Mutating an antibody Fv against a DUF1330 domain protein

The target, a DUF1330 domain-containing protein from Pseudomonadota: MPAYMIVEVETTDEALMAEYRKHTPGLVAKFGGKFIVRGGKTRTLEGGWTPPRVVVLEFPSYEAAEKFYESPEYKPVLEMRLKAGKSKAILVDGHSG

The starting Fv, with heavy (HC) and light (LC) variable domains: VH: EVQLVQSGAEVKKPGASVKVSCKASGYTFTYYEIHWVRQAPGQGLEWMGRIDIEDGDTNYAQKFQGRVTMTRDTSISTAYMELSRLRSDDTAVYYCARYPLDYWGQGTLVTVSS VL: QSVLTQPPSVSEAPRQRVTISCSGSSSNSRRYVIHWYQQLPGKAPKLLIYYNNFRPAGVSDRFSGSKSGTSASLAISGLQSEDEADYYCAALDLRSDTWVFGGGTKLTVL

This is the structural model for those sequences.
């Protein structure tokens, strides 16, 4: 079943975040993932939730997403994002029907 | 496997131009920048610039601004570097490499002599 | 416009440890990240270390990188004859999105 990684990002270092974003298309694809939302327009509907940028990644399974996030290859890339901004991320299973 | 295969060696006269090709395989070409780095005989590595394959955006080292043009053709997964107004000190091996320079082409020797 | 300075050569005996330095002139160390490359004679360069201290898959843990302020170092432990090569540091200037290579260091294993 597909799984989804949902990331909210507030960038504090635009140059470093731009560098981070150079790595992620190839690395996400290596673990079978793809971007389904990558900084698209957002509108707050309720609850005062106003994240500046939202990313949603789809992976072929929860385990594939875990392997990506925990991979030695992603570790230095993740460090760039964490230095370049404030973020919150969750991994959630997809629904089969 | 990731491969970058470059066009063959070239001999040019001063004042001419050269266009080196770099064909990518084994990965999604548009997901990575291609960088160009040259090395004169017996000398170190010199970064020339890069191209973002997805949108074609380029950034050149100041030394080559105005003489270098980097392009790509996504339909054949090939990047190009053209250097104009060649002079003898442009004699070098020219490499393409995928960001973050983890995979390199085999190099293309360009010799500029009269 | 940054200049990266490396010693022109270093030598050390087999099984020993060597350190190759790379120093820049920039006052803002957060602006730059350092990569390290090995170039065997007649070959294209090979990435050893990226983002200051990370090894890509397939690179031996005998290679390590560090960065402090405007200085960076590549350390190679357990030297082998196969380590004879030229070693380059490269700085990525995050502000201008440009790269510069150091002058290179020739390592001889005596």
């Amino acid at each position: 079943m597909p799984a989804y990684m949902i990331v909210e990002v507030e960038t504090t270092d635009e140059a470093l975040m731009a560098e981070y974003r150079k790595h992620t298309p190839g690395l996400v694809a290596k673990f079978g993932g793809k971007f389904i939302v990558r900084g698209g327009k957002t509108r707050t509907l309720e609850g005062g939730w106003t994240p500046p940028r939202v990313v949603v990644l789809e992976f072929p399974s929860y385990e594939a997403a875990e392997k990506f996030y925990e991979s030695p290859e992603y570790k230095p890339v993740l460090e760039m994002r964490l230095k370049a901004g404030k973020s919150k991320a969750i991994l959630v299973d997809g629904h089969s029907g | 496997e990731v491969q970058l295969v470059q066009s063959g060696a070239e001999v040019k006269k001063p004042g001419a131009s050269v266009k080196v090709s770099c064909k990518a395989s084994g990965y999604t070409f548009t997901y990575y920048e291609i960088h160009w780095v040259r090395q004169a005989p017996g000398q170190g590595l010199e970064w020339m610039g890069r191209i973002d394959i997805e949108d074609g955006d380029t950034n050149y080292a100041q030394k080559f601004q105005g003489r270098v043009t980097m392009t790509r053709d996504t339909s054949i997964s090939t990047a190009y570097m053209e250097l104009s107004r060649l002079r003898s000190d442009d004699t070098a091996v020219y490499y393409c490499a995928r960001y973050p320079l983890d995979y390199w082409g085999q190099g293309t020797l360009v010799t500029v002599s009269s | 416009q940054s200049v990266l300075t490396q010693p022109p050569s270093v030598s050390e005996a087999p099984r020993q440890r060597v350190t190759i330095s790379c120093s820049g002139s920039s006052s803002n160390s957060r602006r730059y990240v350092i990569h390290w490359y090995q170039q065997l004679p007649g070959k294209a360069p090979k990435l050893l270390i990226y983002y200051n201290n990370f090894r890509p898959a397939g690179v031996s843990d005998r290679f390590s990188g560090s960065k402090s302020g405007t200085s960076a170092s590549l350390a190679i432990s357990g030297l082998q004859s196969e380590d004879e090569a030229d070693y380059y540091c490269a700085a990525l200037d995050l502000r201008s999105d440009t790269w510069v290579f150091g002058g290179g260091t020739k390592l001889t294993v005596l």

The site is largely helical. One stretch of the target presents Leu16, Glu19, Lys22, His23, Pro25, Gly26 and Ala29, and another presents Lys75, Pro76, Glu79 and Met80. Antibody residues are marked HC or LC and numbered sequentially along each chain; unmarked residues belong to the target. Every structure and outcome here comes from computation, not from experiment. Each step mutates the best design so far, called the parent, and is compared with it.

1. LC Y51F removes the hydroxyl from a CDR-L2 tyrosine that rests against Met80. Is predicted binding stronger or weaker? Neither; it is about equal, and the parent stays. LC Phe51 keeps the Met80 contact and also reaches Leu16. In this parent the hydroxyl has no hydrogen bond to the target, which probably explains why it can be spared.

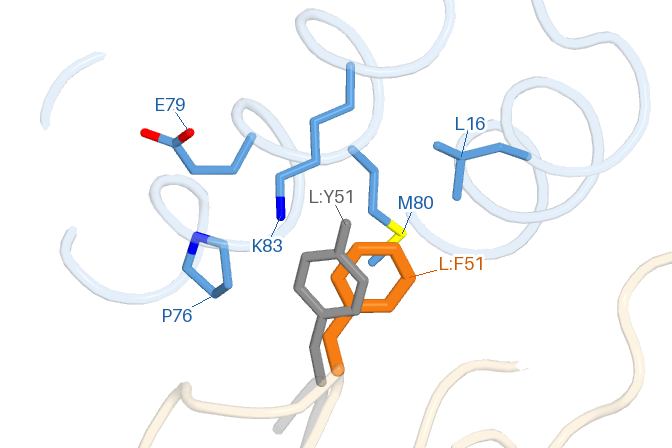
LC Y51F beside Leu16 and Met80, with the old side chain gray, the new one orange and target residues blue. Each close-up shows one of several predicted models, with close polar atoms joined by dashes; a bond that most other predictions lack is treated as absent in the text.

2. HC E33Q neutralizes a CDR-H1 glutamate that lies against Lys22 and forms a salt bridge with it. Is the antibody expected to stick better? No, predicted binding is far worse, and the mutation is dropped. The variant cannot be placed reliably on the target. Glutamine is nearly the size of glutamate, so the missing charge is the likely cause.

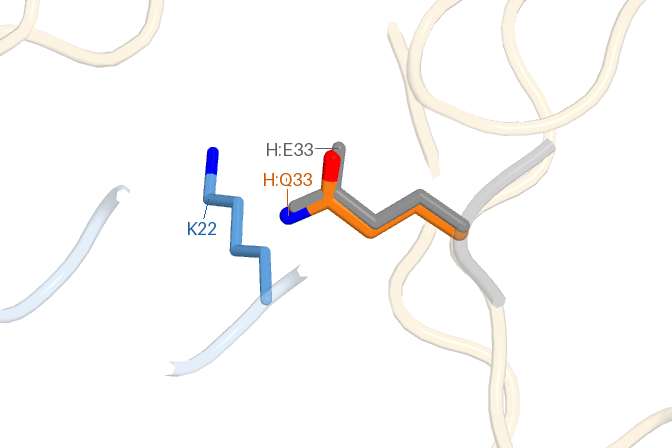
HC E33Q near Lys22, with the variant laid onto the parent's pose.

3. HC Y99Q replaces a CDR-H3 tyrosine that hydrogen-bonds to Glu19 and His23 and presses against both, as well as Lys22. Is modelled binding worse or better? Better, and this variant becomes the parent. HC Gln99 touches Lys22 and hydrogen-bonds to His23 but gives up Glu19. Its own contacts do not explain the gain, though a slimmer side chain may leave room for a neighbor.

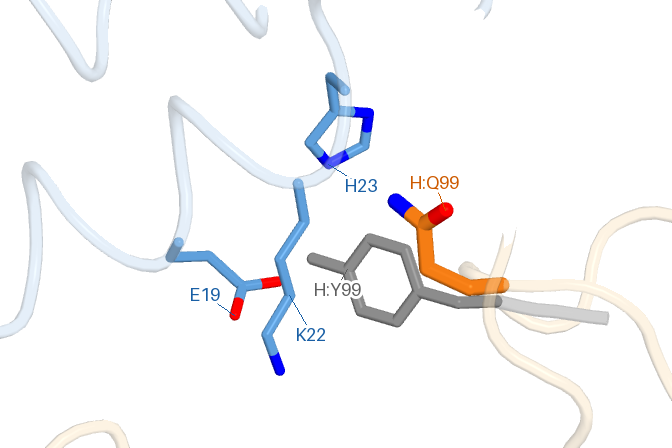
HC Y99Q with Glu19, Lys22 and His23.

4. HC Q99Y restores the tyrosine in place of the glutamine that meets Lys22 and His23, while LC N28I changes a CDR-L1 residue with no lasting target contact. Stronger or weaker? Predicted binding is weaker, so the parent stands. HC Tyr99 recovers its old contacts, and LC Ile28 makes none. Meanwhile LC Tyr51 loses the hydrogen bonds to Glu19 and His23 that it has in the parent, along with its packing against Glu19. The two tyrosines seem to compete for the same partners, although an effect of LC N28I cannot be excluded.

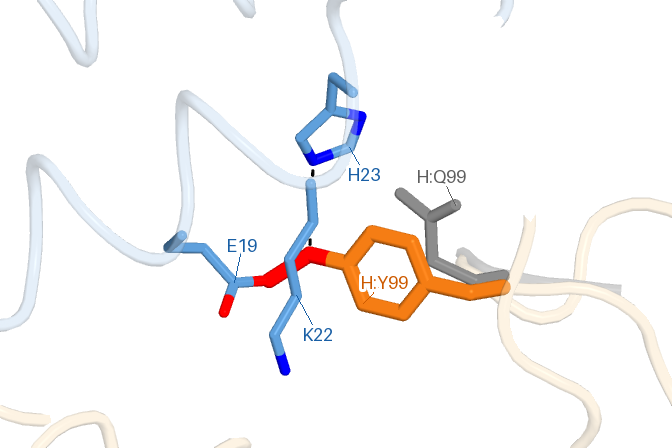
HC Q99Y with Glu19, Lys22 and His23.

5. LC L94I and LC R95P change adjacent CDR-L3 residues. The leucine touches Glu19, and the arginine has no consistent partner. Does the pair help the antibody hold on? Yes, predicted binding improves, and both mutations are carried forward. LC Ile94 lies across Ala15, Leu16 and Glu19, and LC Pro95 grazes Ala15, while LC Tyr51 stops packing against Glu19. Broader nonpolar contact or a stiffer loop could account for the gain, but neither mutation can be credited alone.

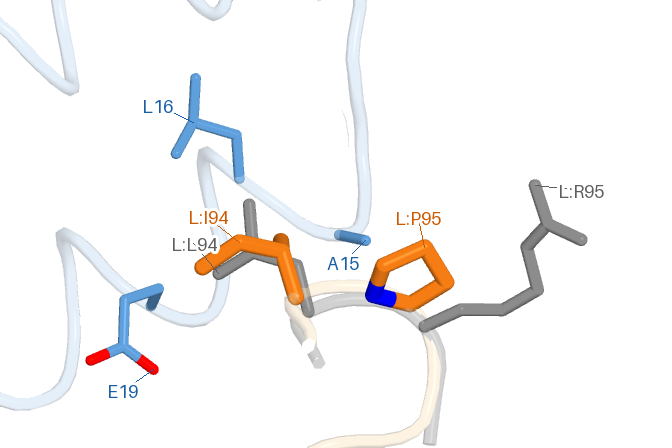
LC L94I and LC R95P beside Ala15, Leu16 and Glu19.

6. LC F54H alters the CDR-L2 phenylalanine that covers Lys75, Pro76 and Glu79. Is computed binding worse or better? Far worse, and the parent is kept. LC His54 finds no stable contact, the antibody shifts on the target, and HC Gln99 loses its hydrogen bond to His23. Proline and the aliphatic parts of lysine and glutamate offer a nonpolar surface, which a smaller, more polar ring probably suits less well.

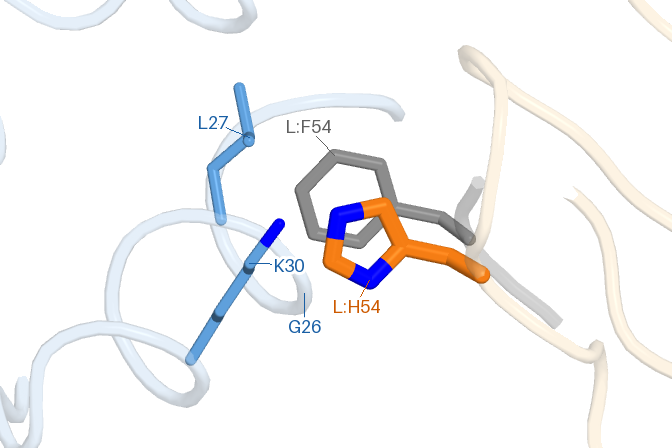
LC F54H with Gly26, Leu27 and Lys30, the old binder laid onto the new pose.

7. HC E33N puts a shorter, neutral amide in place of the glutamate paired with Lys22. Is the prediction stronger or weaker binding? Much weaker, so the glutamate stays. As in step 2, no dependable model of the complex emerges. Amides of two lengths now give the same result, which supports a need for negative charge opposite Lys22.

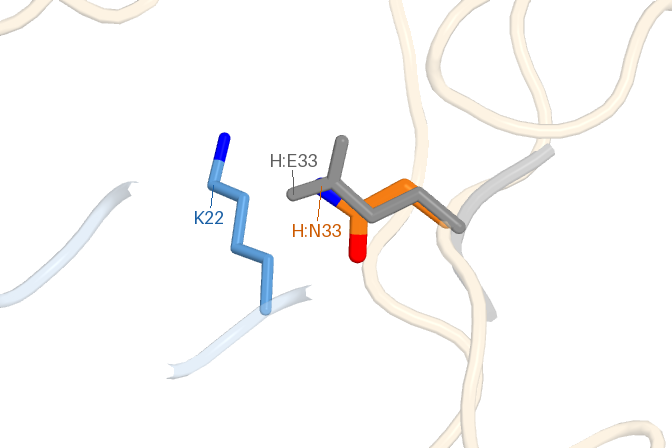
HC E33N near Lys22, with the variant laid onto the parent's pose.

8. HC Q99H exchanges the CDR-H3 glutamine, which in this parent hydrogen-bonds to His23, for histidine. Does it make the antibody stick better? Yes, predicted binding improves greatly, and the variant becomes the parent. HC His99 hydrogen-bonds to Glu19 and leans on Lys22. LC Tyr51 packs against Glu19 again while holding its hydrogen bonds to Glu19 and His23. The imidazole appears large enough to engage the helix and small enough not to displace that tyrosine.

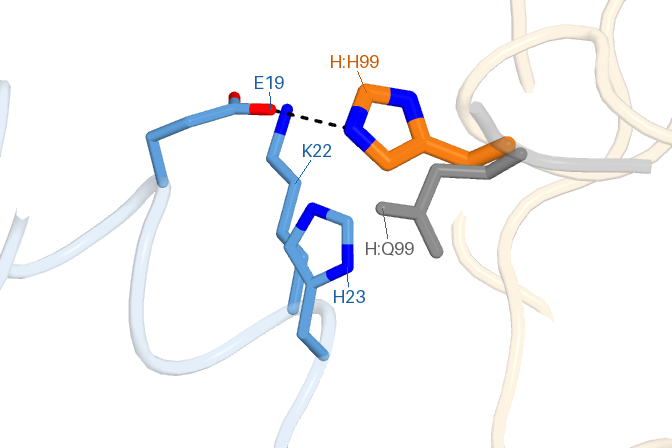
HC Q99H with Glu19, Lys22 and His23.

9. LC Y51H replaces the tyrosine that bonds to Glu19 and His23 and touches Met80, and LC I94V trims the isoleucine lying over Ala15, Leu16 and Glu19. Worse or better? Modelled binding is far worse, and neither is kept. LC His51 meets only Pro76 and Met80, and LC Val94 only Ala15 and Leu16. LC Tyr50 picks up packing and a hydrogen bond with His23, evidently without making up the loss. Both shorter side chains let go of Glu19, so either or both may be responsible.

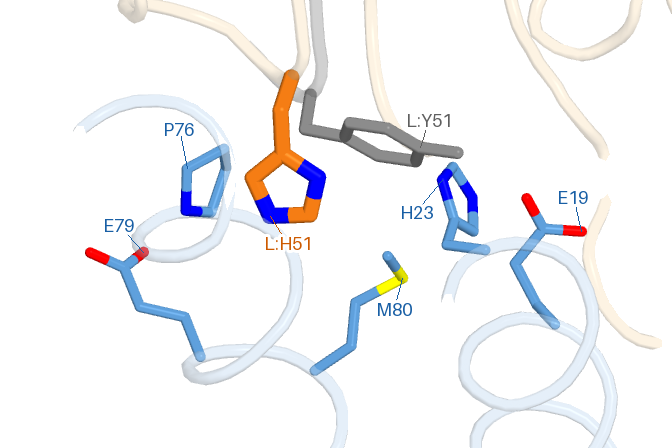
LC Y51H with Glu19, His23, Pro76 and Met80.

10. LC Y50M changes a framework tyrosine that sits against Pro76, and LC Y51S shrinks its neighbor, the partner of Glu19, His23 and Met80. Is predicted binding stronger or weaker? Much weaker; the parent remains. LC Met50 touches His23, Pro76 and Met80, while LC Ser51 retains only Met80. The antibody moves, gaining contacts such as LC Ala57 with Pro72, but LC Phe54 leaves Lys75 and LC Leu92 leaves Glu19. The new packing apparently cannot replace the two rings and the hydrogen bonds from LC Tyr51.

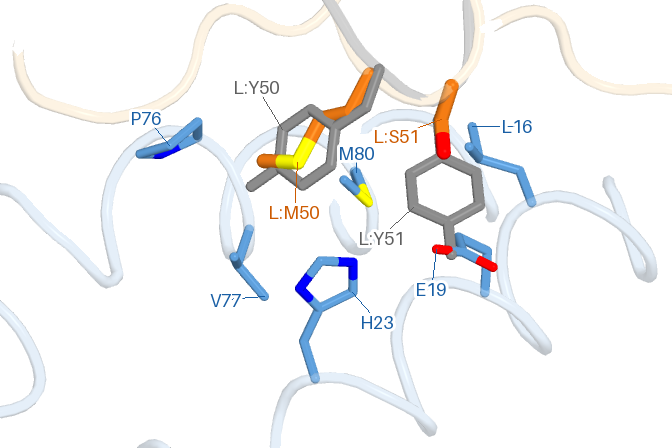
LC Y50M and LC Y51S with Glu19, His23, Pro76 and Met80, the old binder laid onto the new pose.

11. HC Y31F takes the hydroxyl off a CDR-H1 ring lying over Pro25, Gly26 and Ala29, and HC H99G removes the side chain that engages Glu19 and Lys22. Should the antibody hold on better? No, predicted binding is far worse, and both are discarded. The model settles on no trustworthy arrangement. Glycine sacrifices the histidine's contacts and may loosen CDR-H3, making it the likelier cause, but this step does not separate the two.

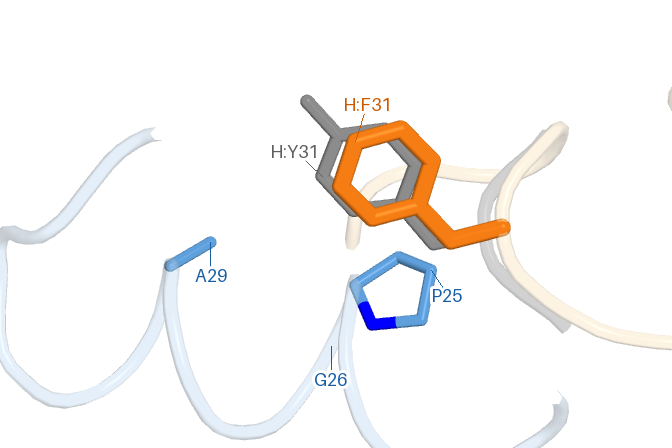
HC Y31F with Pro25, Gly26 and Ala29, the variant laid onto the parent's pose.

12. HC Y31R and LC F54L replace two aromatic residues, the first over Pro25, Gly26 and Ala29, the second over Lys75, Pro76 and Glu79. Is computed binding worse or better? Far worse, so the parent is unchanged. HC Arg31 loses Ala29 and LC Leu54 loses Lys75, though LC Ala57 gains a contact with Pro72. Flat rings probably cover these patches better, but the cost of each mutation is unknown.

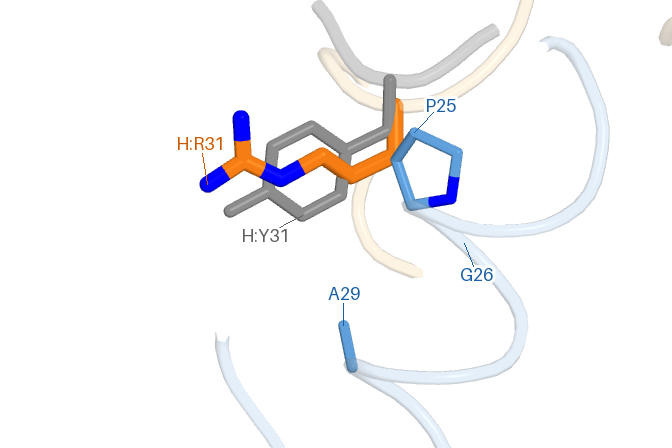
HC Y31R with Pro25, Gly26 and Ala29.

13. LC F54I substitutes the same phenylalanine spanning Lys75, Pro76 and Glu79, and LC P95S replaces the proline that brushes Ala15. Stronger or weaker? Predicted binding is weaker, and the pair is set aside. LC Ile54 reaches only Pro76, whereas LC Ser95 skims Ala15 much as proline does. The lost contacts point toward LC position 54, where being nonpolar may not suffice without the breadth of a phenyl ring.

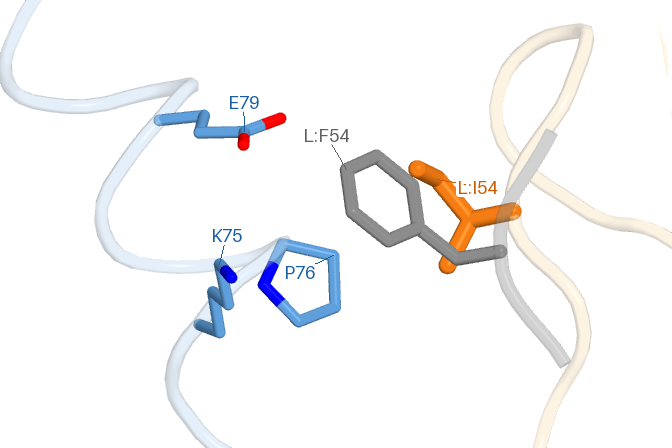
LC F54I with Lys75, Pro76 and Glu79.

14. LC P95D introduces an acid where proline lightly meets Ala15. Does the antibody stick better? No, predicted binding stays roughly where it was, and the parent is retained. LC Asp95 makes the same glancing contact. This peripheral position seems tolerant, which suggests that proline's rigidity is not essential to the gain in step 5.

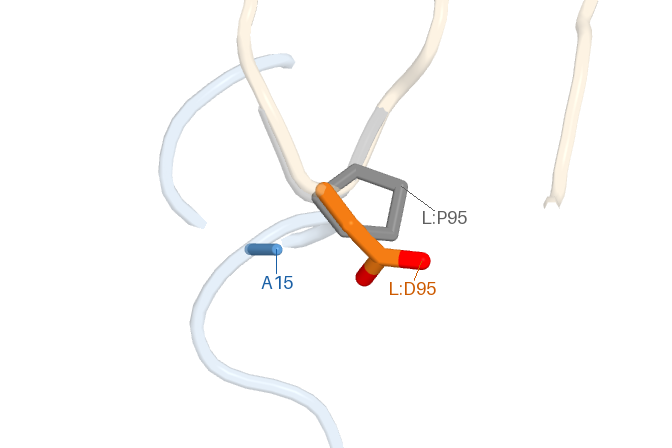
LC P95D beside Ala15.

15. HC Y32D replaces a CDR-H1 tyrosine resting on Gly26, and LC Y51N replaces the one that engages Glu19, His23 and Met80. Is modelled binding worse or better? Far worse, and neither is adopted. HC Asp32 only brushes Lys22, with no salt bridge, and LC Asn51 only skims Pro76 and Met80. Both short polar side chains seem unable to reach the tyrosines' partners, and their separate effects remain unresolved.

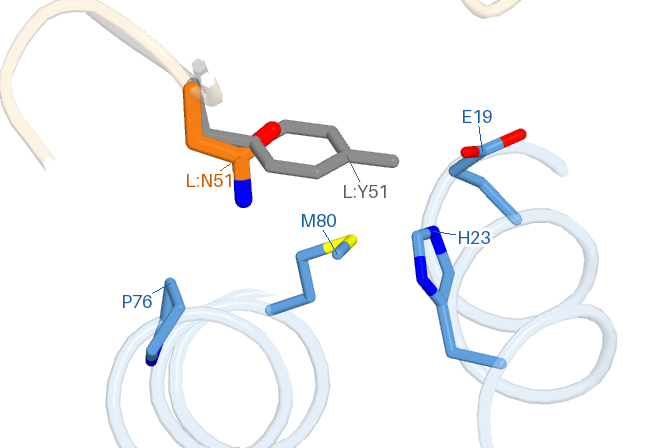
LC Y51N with Glu19, His23, Pro76 and Met80.

16. LC Y50N changes only the framework tyrosine that lies against Pro76. Is predicted binding stronger or weaker? Much weaker, so the tyrosine stays. LC Asn50 has no persistent target contact, and LC Tyr51 loses its packing against Glu19. The ring at LC position 50 probably both covers Pro76 and braces its neighbor.

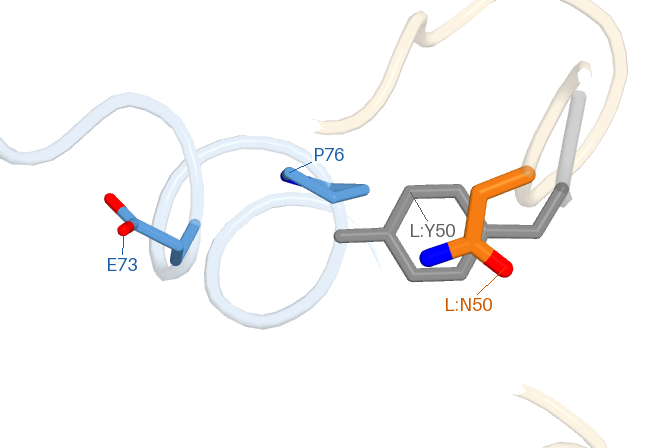
LC Y50N with Glu73 and Pro76.

The best design overall comes from step 8. It differs from the start by HC Y99H, LC L94I and LC R95P, and it is predicted to bind far better, with a confidently modelled interface.

Its sequence: VH: EVQLVQSGAEVKKPGASVKVSCKASGYTFTYYEIHWVRQAPGQGLEWMGRIDIEDGDTNYAQKFQGRVTMTRDTSISTAYMELSRLRSDDTAVYYCARHPLDYWGQGTLVTVSS VL: QSVLTQPPSVSEAPRQRVTISCSGSSSNSRRYVIHWYQQLPGKAPKLLIYYNNFRPAGVSDRFSGSKSGTSASLAISGLQSEDEADYYCAALDIPSDTWVFGGGTKLTVL

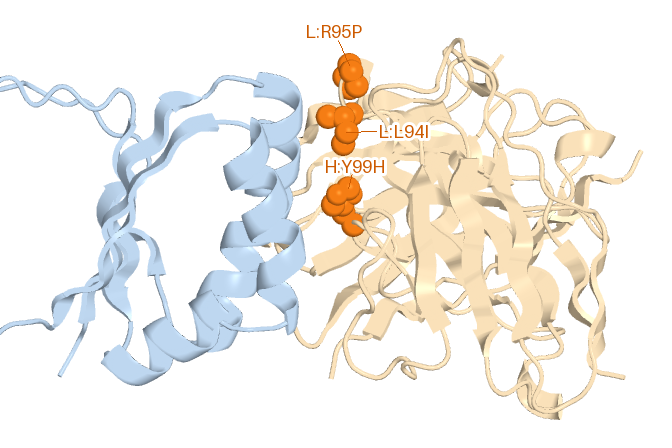
The final complex, with the target pale blue, the binder pale orange and the side chains that differ from the start as orange spheres.

Against this target, the predictions favor polar pairing around Glu19, Lys22 and His23. Lys22 wants a negative charge at HC position 33, where glutamate serves and both neutral amides cost heavily. HC position 99 does best with histidine, which bonds to Glu19 and appears to leave room for LC Tyr51 to bond to Glu19 and His23. The LC Tyr51 hydroxyl is dispensable in the starting design but probably matters once those bonds form. LC Asp97 also pairs with Lys22, and LC Arg31 with Asp13, though neither is tested by mutation.

Around that center, the predictions favor broad nonpolar surfaces. LC Tyr50 and LC Phe54 cover the Pro76 region, and replacing either with a smaller polar residue is costly. HC Tyr31 and HC Tyr32 over the Gly26 region, and LC Ile94 over Ala15, Leu16 and Glu19, also look worth keeping, although that evidence comes only from paired mutations. LC position 95 accepts proline or aspartate. The changes to avoid are neutralizing HC Glu33, crowding or emptying HC position 99, and shrinking the aromatic residues at LC positions 50, 51 and 54.